Side-chain requirements of a minibinder for a Snodgrassella DUF2513 protein

The site on this DUF2513 domain-containing protein from Snodgrassella posed a problem of mixed chemistry. Its mostly helical surface placed amide, hydroxyl and charged groups beside aromatic and aliphatic ones, so a binder had to cover nonpolar patches without stranding polar groups away from water. All structures and binding effects described here were computed, and none was measured.

Target sequence: MQLDRTLQYQILTELTNCFPNPSSQEFFDQLVTQYSLDHVLGNLIYLDGHGLIRLKIDQGFNYKEILWTLTEPTVKAFDFLADDGGLAAILQTETEKPNNK

Starting binder sequence: SERLESLEKLVEAIDELAGALEAGADRDTIRRAFGTANMALAKAIQQNPGVFSAEDMARAIRAHVRGDHERLLEVLRELRRRAERAIEELRQ

Predicted starting complex, target first:
């Protein structure tokens, strides 16, 4: 699995653009067609792990399904997109680089 | 070709979004137009490496999320020019 910044921006933009309404299943299906399910899932897990989205997955013994229409952005997603320093939000924002200013 | 189609779709989406911005369209109209433009740009990045990058997408998204329509129009004009140039090169 490779990190895909374009895909990550597509995901975050769609979720924040629709919020507080859910994004459509149609959008997700098109995304999977454009990239593949494994590629999309890997990047979703990455974004969830950094707290940019709340990924919803329904899973049992023999299945794992992404519940796209229940997946939401967090406040960190909005901050990430607005700040352009996006990698900082993904890499953590607890850094101490803020001297003066 | 997929390259040409992706660029033509991008120009079309840019024109729709820019028109909505210049007309002072309501927030939902701008959001829908931006969603379409964002999807077209993502496809153009995929089909035309070297012409567009994730940084282009990030600049447009930042302007949109901040509500900075003047800046968004500037970004859209630049992207449109690059897309038109790429279309011209492909048609030769």
């Amino acid at each position: 699995m490779q990190l895909d910044r374009t895909l990550q921006y597509q995901i975050l933009t769609e979720l924040t653009n629709c919020f507080p309404n859910p994004s459509s299943q149609e959008f997700f299906d098109q995304l999977v067609t454009q990239y593949s399910l494994d590629h999309v899932l890997g990047n979703l897990i990455y974004l969830d792990g950094h707290g940019l989205i709340r990924l919803k997955i329904d899973q049992g013994f023999n299945y794992k399904e992404i519940l796209w229409t229940l997946t939401e952005p967090t406040v960190k997603a909005f901050d990430f997109l607005a700040d352009d320093g996006g990698l900082a939000a993904i890499l953590q924002t607890e850094t101490e680089k803020p001297n003066n200013k | 070709s997929e390259r040409l189609e992706s660029l033509e779709k991008l120009v079309e989406a840019i024109d729709e979004l820019a028109g909505a911005l210049e007309a002072g369209a309501d927030r939902d109209t701008i959001r829908r137009a931006f969603g379409t433009a964002n999807m077209a740009l993502a496809k153009a990045i995929q089909q035309n490496p070297g012409v567009f990058s994730a940084e282009d997408m990030a600049r447009a998204i930042r302007a949109h999320v901040r509500g900075d329509h003047e800046r968004l129009l500037e970004v859209l004009r630049e992207l449109r020019r690059r897309a038109e140039r790429a279309i011209e090169e492909l048609r030769q």

The 92-residue binder faced the target with its second and third helices. Each mutant was made from, and compared with, the best design up to that point, called the working design.

Predicted binding by the A54E, M57F, R62Q mutant trailed far behind that of the starting design. On binder helix 3, Ala54 had lain against target Arg5 and Tyr9, Met57 against Thr6 and Tyr9, and Arg62 against Ala82. The mutant could not be placed reliably on the target, and no single edit could be blamed.

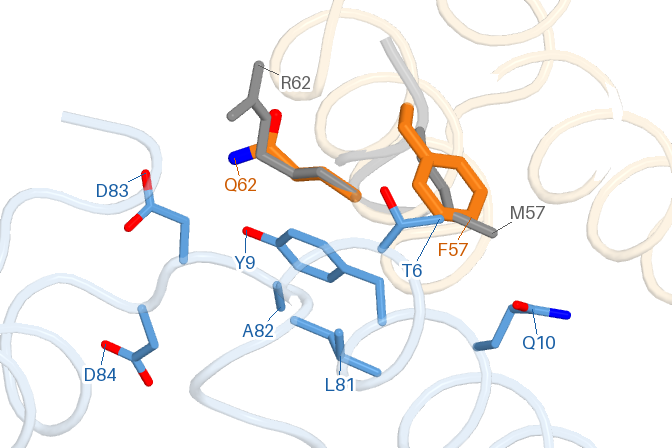
M57F and R62Q near target Thr6, Tyr9, Ala82 and Asp83, with old side chains in gray, new ones in orange and target residues in blue. In every panel, a dashed line is a polar contact in that particular model; the description keeps to bonds found in a majority of the models.

Swapping in F34Q, N38F and V65M left a much weaker predicted binder. Phe34 and Asn38 of binder helix 2 had both touched target Thr13, while Val65 of helix 3 had met target Leu81 and Ala82. No dependable complex emerged to show what replaced those contacts, and the starting design was retained.

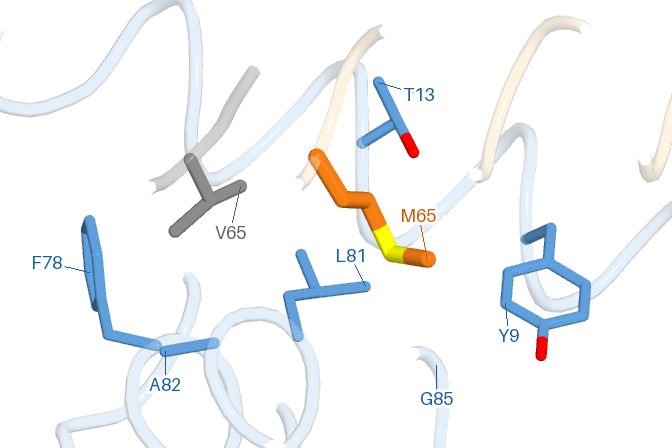
V65M with target Phe78, Leu81, Ala82 and nearby residues.

When the binder was modified through V65M alone, its computed affinity rose. Methionine preserved the contacts with target Leu81 and Ala82 and also reached Phe78. Its longer, flexible side chain probably covered this nonpolar patch better than valine could, which suggested that the preceding loss involved F34Q, N38F or both. V65M entered the working design.

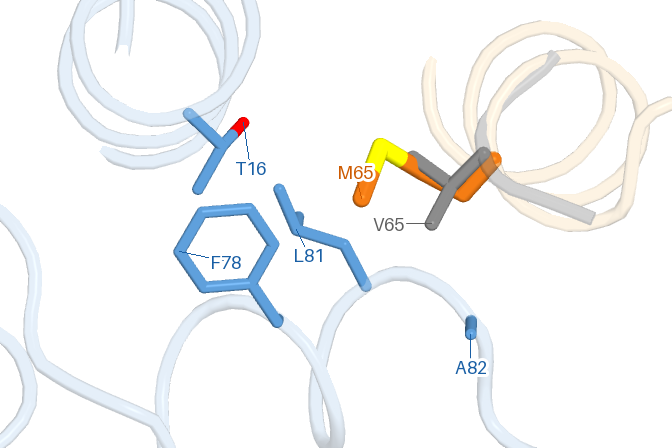
V65M beside target Thr16, Phe78, Leu81 and Ala82.

In the next prediction, A42G with I61V made binding stronger. Binder Ala42 in helix 2 had rested on target Gln10, whereas glycine formed a hydrogen bond from its backbone to target Gln34. In helix 3, Val61 kept the isoleucine's contacts with target Tyr9, Thr13 and Leu81. Elsewhere, binder Asn38 gained a hydrogen bond to the backbone of target Gln10 and binder Lys43 met Gln34, while binder Ala54 left Tyr9 and Met57 left Thr6. The smaller side chains may have let helix 2 settle closer. Both edits were kept, their separate contributions unknown.

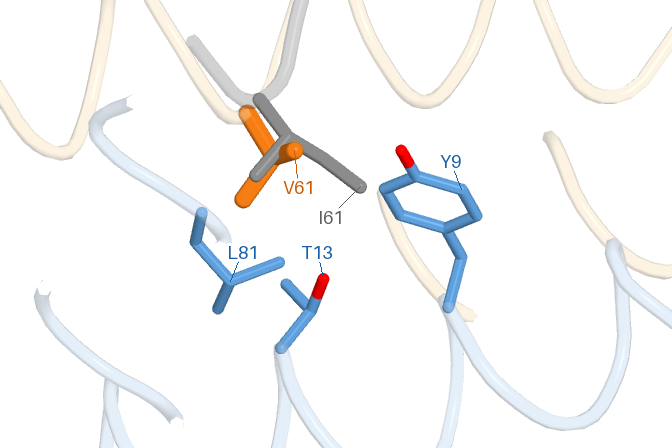
I61V beside target Tyr9, Thr13 and Leu81.

The next mutant combined G50D, A54P and I87V, which together helped predicted binding. Binder Pro54 retained the alanine's contact with target Arg5 and added Thr6. Proline is often tolerated near the start of a helix, and here its ring may have supplied both rigidity and contact surface. Binder position 50, in a loop, and position 87, in helix 4, had no persistent target contact before or after, although indirect effects remained possible. All three edits were carried forward.

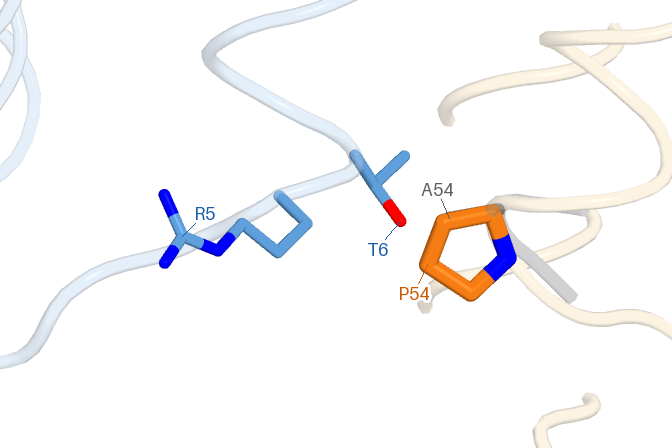
A54P beside target Arg5 and Thr6.

Modelled binding by the H64Y mutant resembled that of the working design. At this helix 3 position, tyrosine hydrogen-bonded to target Asn17 as histidine had, and also lay against it. Binder Met39 meanwhile lost contact with target Gln30, and binder Val61 with Tyr9, possibly offsetting the gain. His64 was retained.

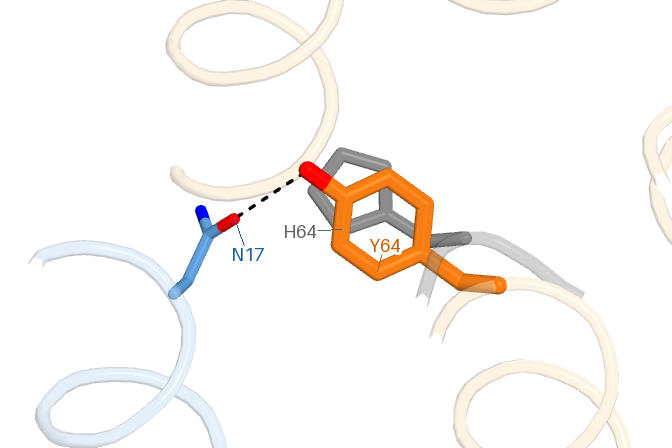
H64Y beside target Asn17.

Swapping in N38D made the design a far weaker binder in the prediction. Binder Asn38 had nestled against target Gln10 and Thr13, with hydrogen bonding to Gln10 that involved the backbone of each residue. The mutant had no trustworthy bound arrangement and was discarded. Aspartate has nearly the shape of asparagine, so the likely causes were the loss of a hydrogen-bond donor and the cost of burying a negative charge.

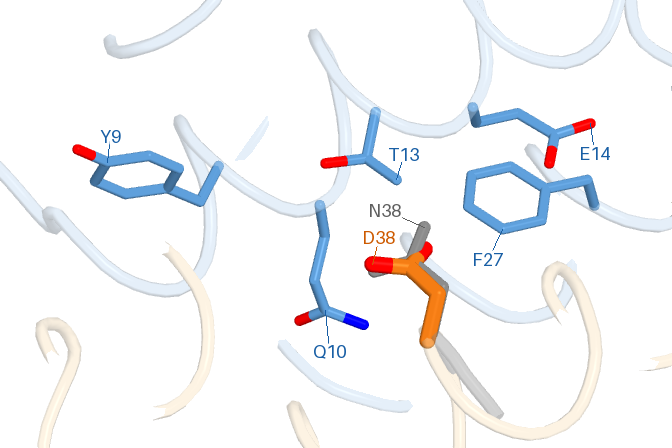
N38D overlaid on the working design's pose, with target Gln10, Thr13, Glu14 and Phe27.

With R31I and R62H introduced, the binder's computed affinity fell steeply. In helix 2, Ile31 touched target Asn17 and bonded to it through the binder backbone, just as arginine had. In helix 3, Arg62 had lain against target Ala82 and Asp83, and His62 lay against Leu81 and Asp83. Removing positive charge near an aspartate may have mattered, but these modest contact changes did not explain so large a loss. Both arginines stayed.

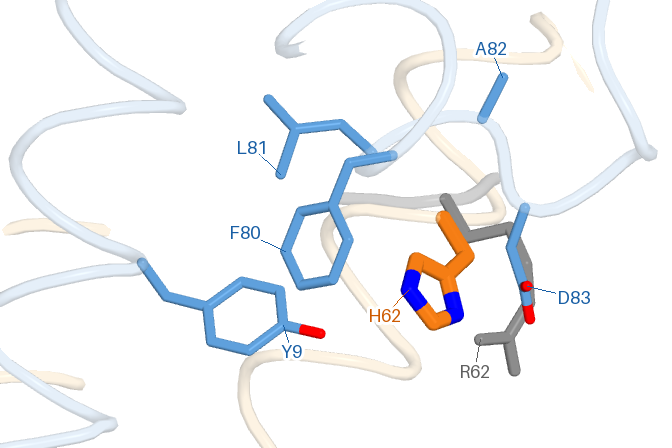
R62H with target Tyr9, Leu81, Ala82 and Asp83.

As modelled, N38L, K43W and Q46E together made binding much weaker. All lay on binder helix 2, where Asn38 had hydrogen-bonded with target Gln10, Lys43 had touched target Gln34, and Gln46 had bonded to the Gln34 backbone. Neither leucine nor glutamate offers the donor group of an amide, which may have contributed. Without a credible structure for the complex, the cause stayed unresolved, and none of the edits was kept.

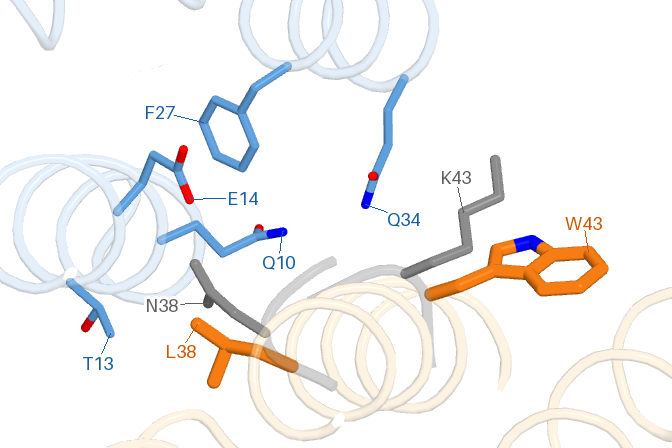
N38L and K43W with target Gln10, Thr13, Phe27 and Gln34.

Next came I45M, which hurt predicted binding. Isoleucine and methionine at this helix 2 position both contacted target Thr6, so the contacts did not account for the difference. The stiffer, branched isoleucine may have fitted with less loss of side-chain freedom, and it remained in the working design.

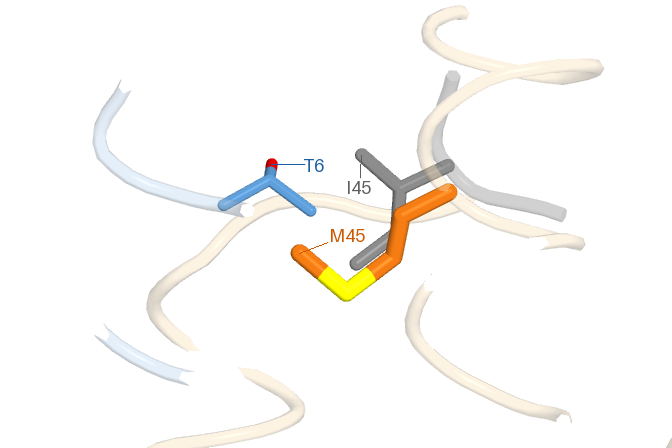
I45M beside target Thr6.

Computed binding by the M57N mutant fell far short of that of the working design. Met57 of binder helix 3 had stretched across target Tyr9 and Gln10, but the shorter, polar asparagine only grazed Tyr9. On binder helix 2, Asn38 lost its hydrogen bond to the target Gln10 backbone, Gly42 lost its bond to Gln34, and Met39 left Gln30, although Gln46 gained a bond to Gln34. Methionine, which was retained, therefore appeared to support the seating of both helices.

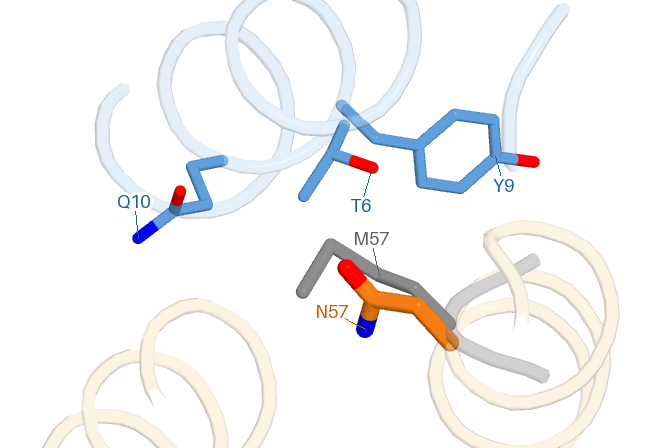
M57N beside target Thr6, Tyr9 and Gln10.

Swapping in M39Y left a weaker predicted binder. Met39 of binder helix 2 had contacted target Phe27 and Gln30, and tyrosine kept only Gln30. Binder Gln46 again gained a hydrogen bond to target Gln34, while binder Asn38 lost its bond to the Gln10 backbone. The rigid ring probably could not follow the surface toward Phe27 as a flexible chain did, and the edit was dropped.

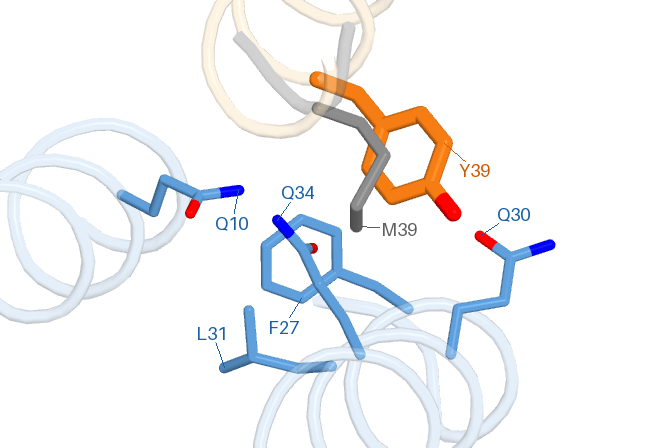
M39Y with target Phe27, Gln30, Leu31 and Gln34.

When the binder was modified through N38T and I45L, its expected affinity dropped sharply. Binder Thr38 made only glancing contact with target Gln10 and Thr13 and lacked the asparagine's hydrogen bonds, whereas Leu45 still met target Thr6. The contacts pointed to position 38, where threonine may have been too short, but a cost from leucine could not be excluded. Neither edit was adopted.

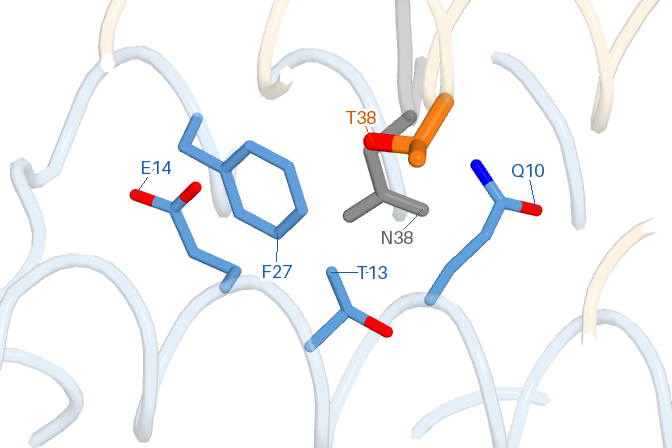
N38T with target Gln10, Thr13, Glu14 and Phe27.

In the calculation, I45H, A58Y and R62W made binding far weaker. Binder Ile45, Ala58 and Arg62 had contacted target Thr6, Tyr9 and the Ala82–Asp83 pair, respectively. The new rings may have crowded the interface, particularly where a small alanine had faced Tyr9, but the mutant's position on the target was too uncertain to confirm this. The working design was unchanged.

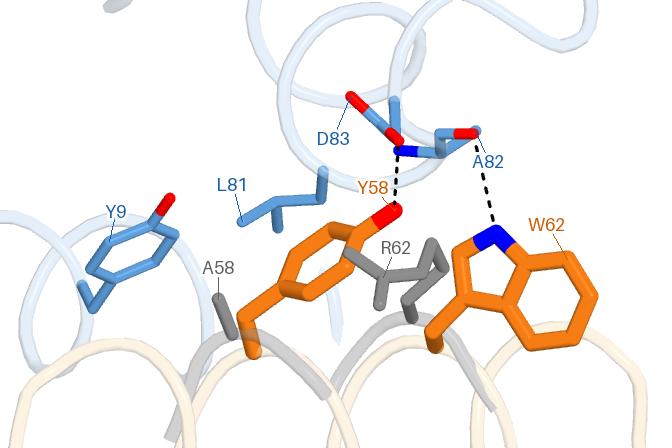
R62W and A58Y with target Tyr9, Leu81, Ala82 and Asp83.

Another mutant carried N38Q, P54Y and M65H, which together hurt modelled binding severely. Binder Gln38 touched target Thr13 but lost the interactions with Gln10, suggesting that an amide on a longer chain no longer lined up. Binder Met65 by then contacted target Thr16, Phe78, Leu81 and Ala82; histidine added a hydrogen bond to Thr16 but gave up Phe78 and Ala82. Binder Tyr54 kept target Arg5 and Thr6 and reached Tyr9, which binder Val61 no longer touched. The effects could not be separated, and all three edits were set aside.

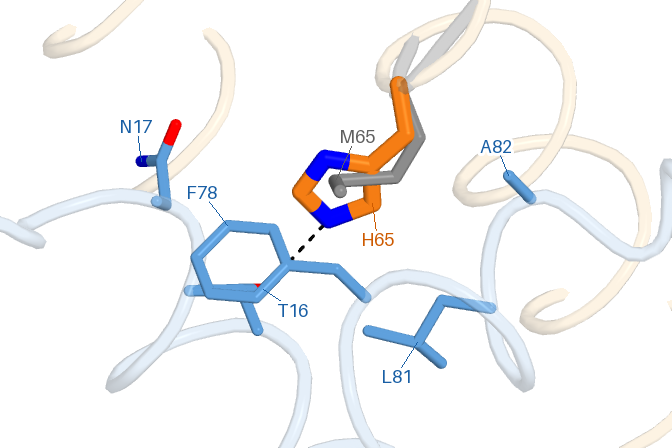
M65H with target Thr16, Phe78, Leu81 and Ala82.

Predicted binding by the N38T, K43L mutant trailed that of the working design by a wide margin. Binder Thr38 touched target Thr13 but had no hold on Gln10, while Leu43 contacted target Gln34 as lysine had. Binder Met39 also lost target Gln30, and binder Val61 lost Tyr9. Missing hydrogen bonds at position 38 were again a plausible cause, although threonine was never tested alone. The edits were not kept.

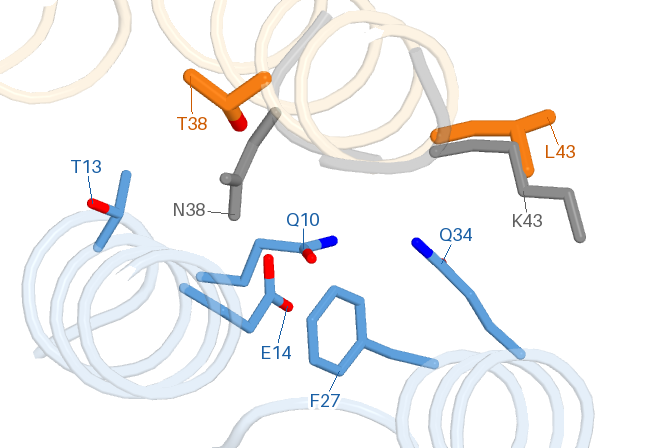
N38T and K43L with target Gln10, Thr13, Phe27 and Gln34.

The best design overall carried A42G, G50D, A54P, I61V, V65M and I87V. It was predicted to bind far better than the starting design, and its interface was modelled with confidence.

Final binder sequence: SERLESLEKLVEAIDELAGALEAGADRDTIRRAFGTANMALGKAIQQNPDVFSPEDMARAVRAHMRGDHERLLEVLRELRRRAERAVEELRQ

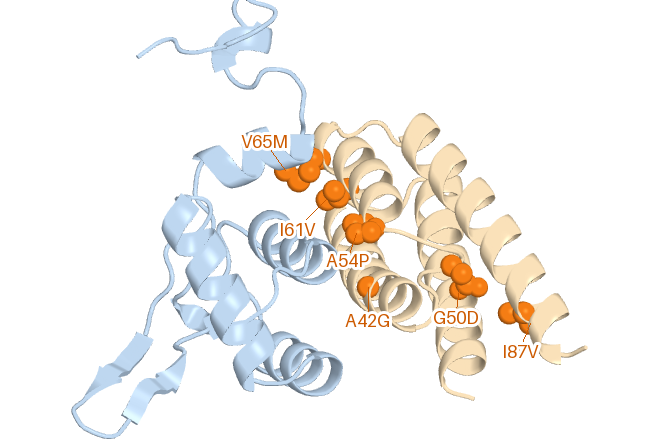
The whole final complex, with the target in pale blue, the binder in pale orange and side chains that differ from the start as orange spheres.

On binder helix 2, the predictions favored asparagine at position 38, hydrogen-bonded with target Gln10. Every mutant that replaced it fared far worse, although only aspartate was tested alone. They also favored flexible methionine over tyrosine at 39, against target Phe27 and Gln30, and isoleucine over methionine at 45, against Thr6. Binder Phe34 covered target Thr13, and binder Gly42, Lys43 and Gln46 gathered around Gln34.

On helix 3, the predictions favored long nonpolar side chains at 57 and 65, with one methionine across target Tyr9 and Gln10 and the other on Phe78, Leu81 and Ala82. Target Asn17 was engaged by binder Arg31 and by a hydrogen-bonding ring at 64, where histidine and tyrosine served about equally, while binder Arg62 and Arg66 met target Ala82 and Asp83. Compact residues at 42, 54 and 61 accompanied gains, but only in combined edits. The predictions argued against a negative charge at 38, a short polar side chain at 57 and, less certainly, removing Arg31 and Arg62 together or adding several bulky rings to the binding face at once.